# Tuning a minibinder against an Acidobacteriota lipocalin

The target is a lipocalin family protein from Acidobacteriota.

Target sequence: MKMKNLLMTFMCLIAAGTTFANTGSTLKSGDDGKVKAVDSVDLKRYAGKWYEIARYPNRFQKKCAGNVTATYSLKDNGRINVLNECIKQNGEKMDAEGEAKIVDKRSNSKLKVRFAPGWLSWLPFVWGDYWILDLDEDYRYAVIGDPSRDYLWILSRDPKLDDAAYDGILARVKEMGFEPGRLVKTPQDQNRK

Starting binder: MDWELAFAVYDAFKDMPEEEFEEGVKKYQDPETLEKVFEEVLKEHPDADGKEMYELVIKKLDQ

Backbone model:
């Protein structure tokens, strides 16, 4: 009885032993995929219009069919005006105006953004984390996410981003623990007309 | 902080006058309680938006 069970267990463990070892070894690594914002951003260079190249789907943009842009304007009080625009499926324009504040003035790469009315700004949970995770040396593209990895946006100065730059972004956000497969490409009507 | 709550609050109040909010929610000036109520309403009513979200939140705060 014991020798037969031991022999069967040994044979099964050799064939399925990676399963038990994998089960016992499937505990998460402690250091994988920390979300890190870039070390420094020049907000004057960062200001202006950005085209959305791709995003994680989210409640805020549910009705946006394409032509998604975000425009950032520096204010005299050190805050940033945020204007998000898109086109709905029926062709009508939508917009949302908000405000950003800098959380880390040493880097300027961690901000909080509010779209709810200003009289609600006292509520901490109306402010979303806006972390600049990746930024082109010439400010041609930017990658924004939050530390929970539930939100991700890829922005570009041009409505098209070349495939090599895009693929590089995907690899780098994957190293931070984001899931590039969740990204949805944003239609941009490329008529500069 | 989760953008889901921030977006839900935006949806609830983007067209609401401040004075209407102050009458309904002013007595509950505890941000943590408000946050929990919004989370519960979102979980129970994931498709609620605009005035419906506000009304559901007020109903929970009054109980």
């Amino acid at each position: 009885m014991k020798m037969k069970n031991l022999l069967m267990t040994f044979m099964c463990l050799i064939a399925a032993g990676t399963t038990f070892a994998n089960t016992g070894s499937t505990l998460k690594s402690g250091d994988d995929g920390k979300v890190k914002a870039v070390d420094s951003v020049d907000l004057k260079r960062y200001a202006g219009k950005w085209y959305e190249i791709a995003r994680y789907p989210n409640r805020f943009q549910k009705k946006c069919a394409g032509n998604v842009t975000a425009t950032y304007s520096l204010k005299d009080n050190g805050r940033i005006n945020v204007l998000n625009e898109c086109i709905k499926q029926n062709g009508e324009k939508m917009d949302a105006e908000g405000e950003a504040k800098i959380v880390d003035k040493r880097s300027n790469s961690k901000l909080k953004v509010r779209f709810a009315p200003g009289w609600l700004s006292w509520l901490p949970f109306v402010w979303g984390d806006y972390w600049i995770l990746d930024l082109d040396e010439d400010y041609r593209y930017a990658v924004i996410g939050d530390p929970s990895r539930d939100y991700l946006w890829i922005l570009s100065r041009d409505p098209k981003l070349d495939d090599a730059a895009y693929d590089g972004i995907l690899a780098r956000v994957k190293e931070m623990g984001f899931e590039p497969g969740r990204l949805v490409k944003t239609p941009q009507d490329q008529n500069r007309k | 902080m989760d953008w889901e709550l921030a977006f839900a609050v935006y949806d609830a109040f983007k067209d609401m006058p401040e004075e209407e909010f102050e009458e309904g929610v002013k007595k509950y000036q505890d941000p943590e309680t408000l946050e929990k109520v919004f989370e519960e309403v979102l979980k129970e009513h994931p498709d609620a938006d605009g005035k419906e979200m506000y009304e559901l939140v007020i109903k929970k705060l009054d109980q």

All structures and binding effects here are computed predictions, and none has been measured.

## Helix 1 and the binder's loops

With F13L+K14F+P17L introduced in step 1, predicted affinity falls sharply. In the starting binder, F13 on helix 1 rests against target P117 and L120, while K14 and P17 in the following loop graze target P117 and W119, respectively. The variant cannot be placed reliably on the target, so its contacts cannot tell us which mutation is responsible. The starting design remains the incumbent.

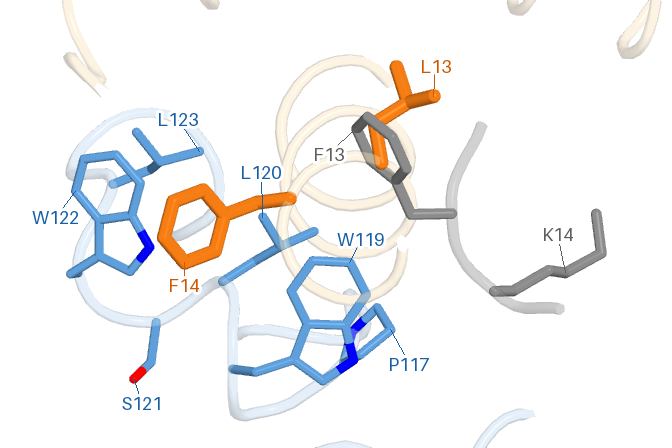
F13L and K14F are overlaid on the earlier pose near target P117, W119 and L120, with old side chains gray, new ones orange and target residues blue. Throughout, dashed lines are the polar contacts of just the one model drawn; only those that persist from model to model count as bonds in the text.

Swapped into the incumbent in step 2, Q29K+D62N boosts predicted binding and is carried forward. Binder loop position 29 only brushes target W122, as glutamine or lysine, and position 62 on helix 4 makes no lasting contact in either form. Both mutations make the binder less negative, which might matter, but the contacts do not explain the gain.

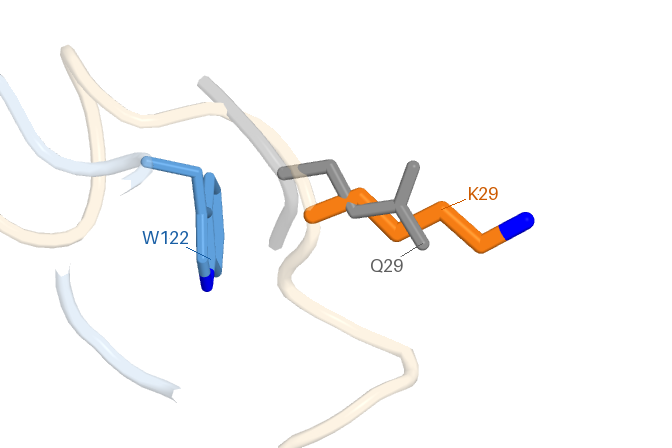
Q29K is shown beside target W122.

The F7V+L42M variant of step 3 shows greatly reduced binding in the model and is dropped. Binder F7, on helix 1, spans target N58, R59, F60 and Y151, whereas valine reaches only F60. On helix 3, M42 gives up leucine's faint contact with target R59. Binder W3 also loses target W153, and binder E4 its salt bridge to R59. I suspect valine underfills a site suited to an aromatic ring, though F7V is not tested alone.

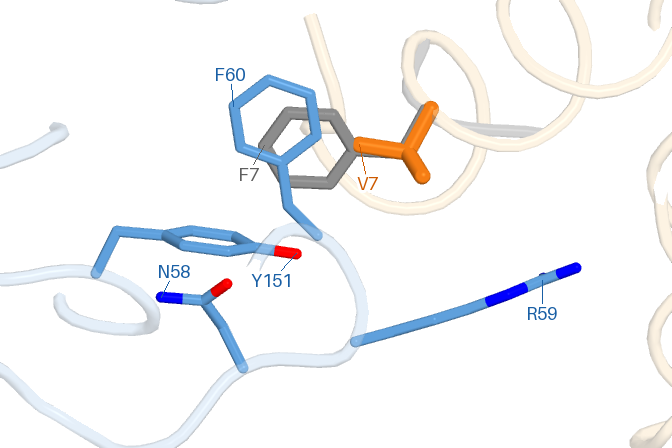
F7V is shown among target N58, R59, F60 and Y151.

As a result of E4G+F13D+A48L in step 4, much predicted affinity is lost, and the incumbent stays. On helix 1, G4 keeps a backbone hydrogen bond to target Y151 but loses glutamate's side-chain bond to it, along with the packing and salt bridge at target R59. Binder D13 lies against target P117, where the incumbent's F13 meets L120. Binder loop position 48 keeps its backbone bond to target R59. Elsewhere, binder E18 and E22 gain interactions with target W119, while Y10 loses target A116. Glycine may loosen the helix, and aspartate may be costly beside a nonpolar patch, but their effects cannot be separated.

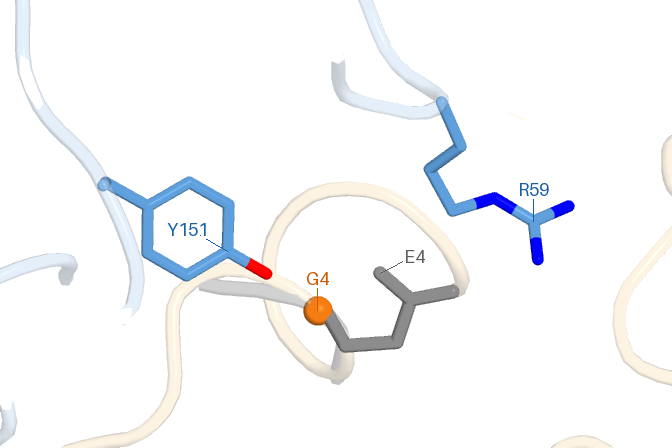
E4G is shown with target R59 and Y151.

## Around target W119 and L120

The predicted binding call for F13L alone, in step 5, is a gain, and this variant becomes the incumbent. Leucine sits against target L120 just as phenylalanine does. With the partner unchanged, my inference is that a smaller, helix-friendly hydrophobe fits more comfortably here. The loss in step 1 now points toward K14F, P17L or the combination.

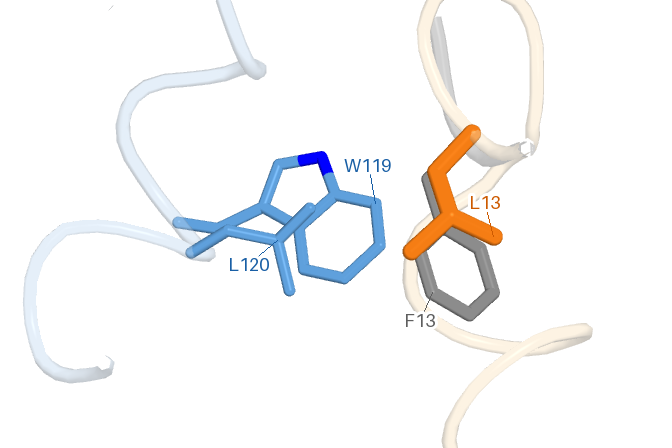
F13L is shown next to target W119 and L120.

With Y10H+E18L+K29W introduced in step 6, computed affinity drops steeply, and none of these is kept. Binder Y10, on helix 1, lies against target F60, F115 and A116. Histidine retains F60 and F115 and adds a hydrogen bond to the F115 backbone, but loses A116. On helix 2, L18 still meets target W119, while W29 lacks even lysine's light touch on target W122. A smaller, more polar ring may suit the aromatic patch poorly, although either accompanying mutation could contribute.

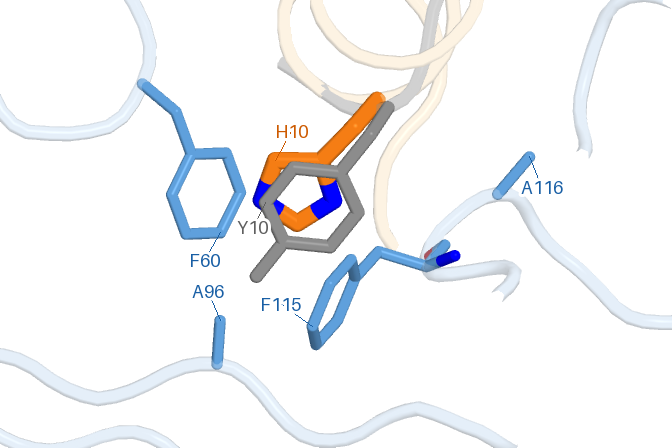
Y10H is shown near target F60, F115 and A116, with the old binder overlaid on the new pose.

Placed in the incumbent in step 7, E18D impairs predicted binding and is set aside. Aspartate keeps glutamate's packing against target W119 and adds a hydrogen bond to it. Binder A6 gains a backbone bond to target F125, Y10 reaches target A96 and E22 meets target W119, but binder L13 loses target L120. Perhaps the shorter side chain makes the binder settle differently, at the expense of that hydrophobic contact. Added contacts need not improve a prediction.

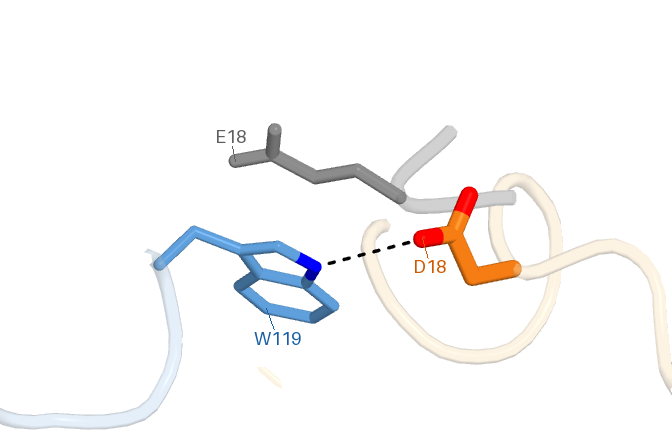
E18D is shown against target W119.

## Target F125, Y151 and the interface rim

The A6P+E32K+D49E variant of step 8 shows improved predicted binding and takes over as incumbent. Early in helix 1, A6 contacts only target V126, whereas proline nestles against F125, V126 and W127. Binder loop residue E49 forms a salt bridge to target K62, where D49 had no stable partner. Position 32 on helix 3 stays out of contact, and binder E4 loses its salt bridge to target R59. Proline often disrupts helices, but here its ring may complement the hydrophobic surface, and glutamate's extra reach may help too. This step isolates neither effect.

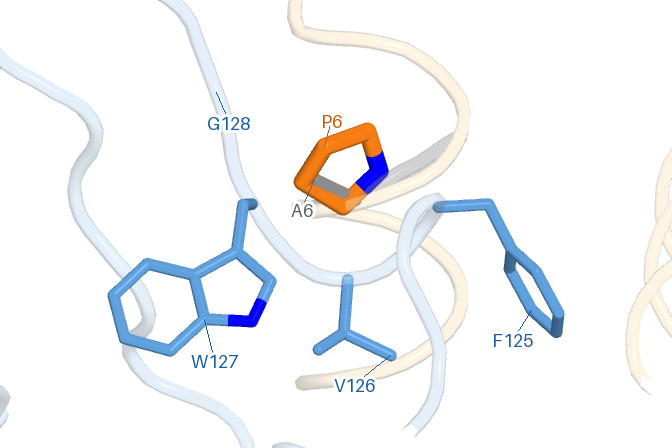
A6P is shown beside target F125, V126 and W127.

As a result of E4L+E18M in step 9, predicted affinity is neither appreciably gained nor lost, so the incumbent stands. Binder L4 retains the backbone hydrogen bond to target Y151 while giving up glutamate's side-chain bond and packing there. Binder M18 still leans on target W119, and P6 picks up target G128. Unless opposing effects cancel, neither glutamate's charge is essential.

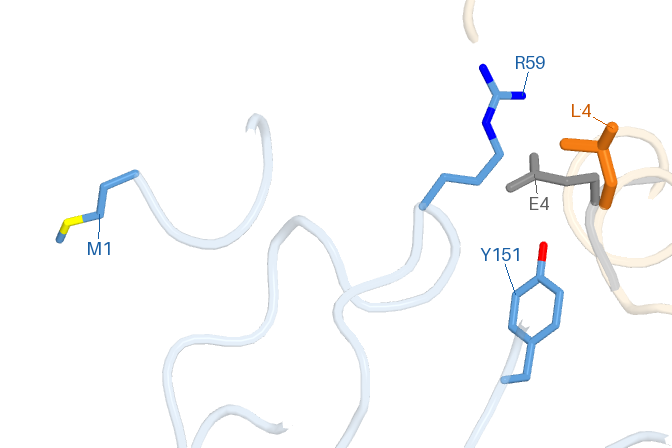
E4L is shown near target R59 and Y151.

The computed binding call for K14F, in step 10, is a large loss, and lysine stays. Binder K14 merely skims target P117, yet phenylalanine there leaves no trustworthy bound arrangement. So slight a contact cannot explain the result; the binder's loop may need a polar, solvent-facing residue. This mutation could be enough to account for step 1.

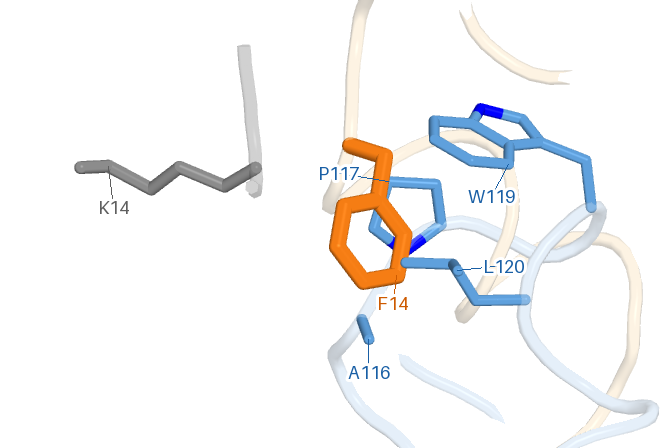
K14F is overlaid on the earlier pose near target A116, P117, W119 and L120.

With D2S+E18D introduced in step 11, modelled affinity declines, and the incumbent is retained. At the binder's N terminus, D2 lightly touches target D146, S148, D150 and Y151, while serine brushes only D146 and Y151. Binder D18 stays on target W119. Binder P6, E22 and V25 gain target G128, W119 and W122, respectively, but Y10 loses target A116 and L13 again loses target L120. The resemblance to step 7 suggests that E18D is the main cost.

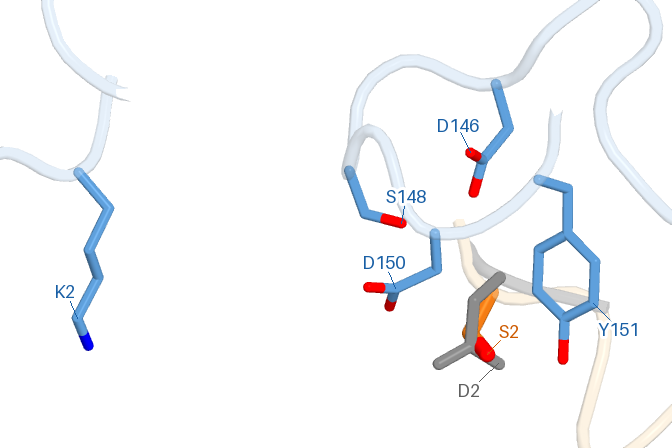
D2S is shown with target D146, S148, D150 and Y151.

Swapped into the incumbent in step 12, L5F severely weakens predicted binding and is rejected. Binder L5, on helix 1, rests on target F125, and the variant has no dependable docking geometry. Helix 3 of the binder also gathers around F125, so a larger, rigid ring might crowd that junction, though there are no reliable new contacts to confirm it.

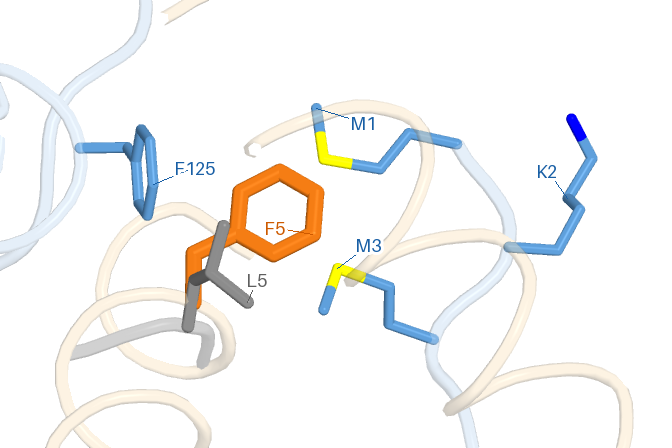
L5F is shown near target F125 and the target's M1, K2 and M3.

The P6A+E18D variant of step 13 shows much weaker predicted binding and is discarded. Alanine keeps target V126 and makes a backbone hydrogen bond with F125, but gives up proline's packing on F125 and W127. Binder D18 now only grazes target W119. Binder M1, E22 and L34 gain target F125, W119 and L123, respectively, while E4 loses its side-chain bond to target Y151 and F7 loses target R59 and W153. Since the loss exceeds that of E18D alone, proline probably contributes to the gain in step 8, although the backgrounds differ.

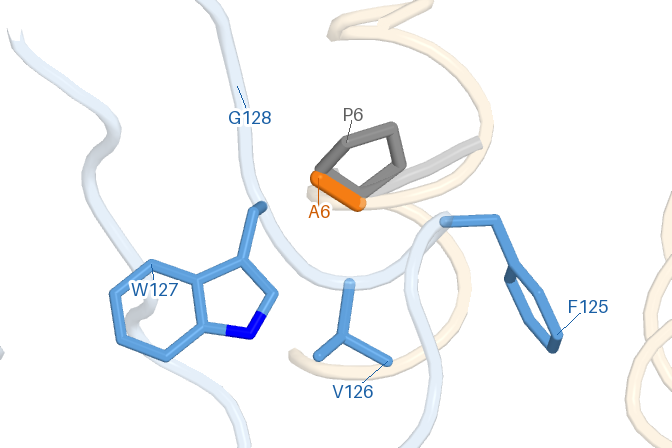
P6A is shown beside target F125, V126 and W127.

## The binder's aromatic face and helix 2

As a result of L5K+F7M+E49L in step 14, a great deal of predicted affinity is lost, leaving the incumbent in place. The mutations put a charge where binder L5 meets target F125, remove the F7 ring from target N58, R59, F60, Y151 and W153, and eliminate the carboxylate that pairs with target K62. Any of these could hurt, and with no credible placement for the variant, I cannot apportion the loss.

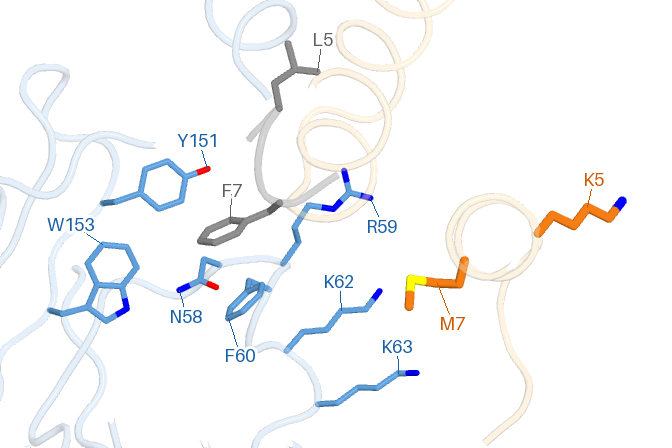
F7M and L5K are overlaid on the earlier pose, with target N58, R59, F60, Y151 and W153 drawn.

The modelled binding call for Y10F+F21L, in step 15, is a heavy loss, and neither mutation is kept. In the incumbent, Y10 engages target F60, F115 and A116, and F21 on helix 2 covers target W119 and L120. In the variant the binder shifts, and neither replacement holds a steady contact. Binder F7 also loses target R59 and W153, and E18 loses target W119. The tyrosine hydroxyl, the ring at 21 or both may help set the binder's orientation.

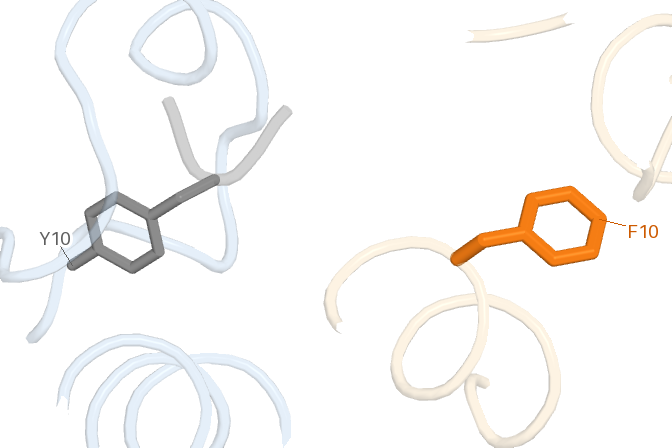
Y10F is shown with the old binder overlaid on the new pose and no target residue near enough to draw.

With E18L+E39K introduced in step 16, predicted affinity holds about steady, and the incumbent is unchanged. Binder L18 only skims target P117 and W119, where glutamate rests on W119, and position 39 on helix 3 has no consistent partner either way. Binder E22 and V25 gain target W119, and P31 gains target P124. These may offset the lost E4 side-chain bond to target Y151 and the lost packing of F7 on target R59 and Y10 on target A116. E18L now looks an unlikely sole cause of the loss in step 6.

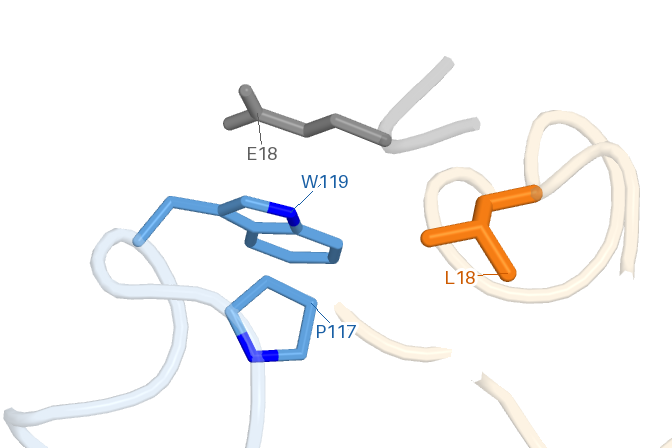
E18L is shown near target P117 and W119, with the old binder overlaid on the new pose.

## The whole interface

The best design comes from step 8 and carries A6P+F13L+Q29K+E32K+D49E+D62N. It is predicted to bind far better than the start, with a confidently modelled interface.

Final binder: MDWELPFAVYDALKDMPEEEFEEGVKKYKDPKTLEKVFEEVLKEHPDAEGKEMYELVIKKLNQ

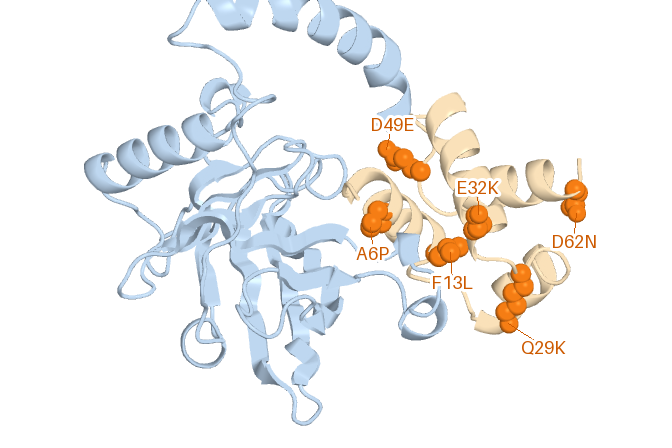
The final complex has the target in pale blue and the binder in pale orange, with side chains that differ from the start as orange spheres.

The predictions favor a closely fitted hydrophobic face on binder helix 1. W3, never varied, lies among target V113, F115, Y151 and W153 and hydrogen bonds to the backbone of target D129. Phenylalanine at 7 and tyrosine at 10 appear to suit the surface around target F60, though they are only replaced alongside other mutations. Compact nonpolar residues suit the rest: binder L5, P6 and V9 around target F125 and V126, and L13 on target L120.

Around that face, binder F21 covers target W119 and L120, K29 and P31 meet target W122, and L34, E35 and F38 surround target F125. Polar contacts include backbone bonds from binder E4 to target Y151 and from A48 to target R59, plus the salt bridge from binder E49 to target K62. Binder position 4 appears to tolerate leucine, and position 18 methionine or leucine.

The predictions argue most directly against phenylalanine at binder positions 5 and 14 and aspartate at 18. More tentatively, they disfavor glycine at 4, a charge at 5 or 13, and trimming the aromatics at 7, 10 and 21. Overall, they favor side chains that fit their site over added bulk or extra contacts.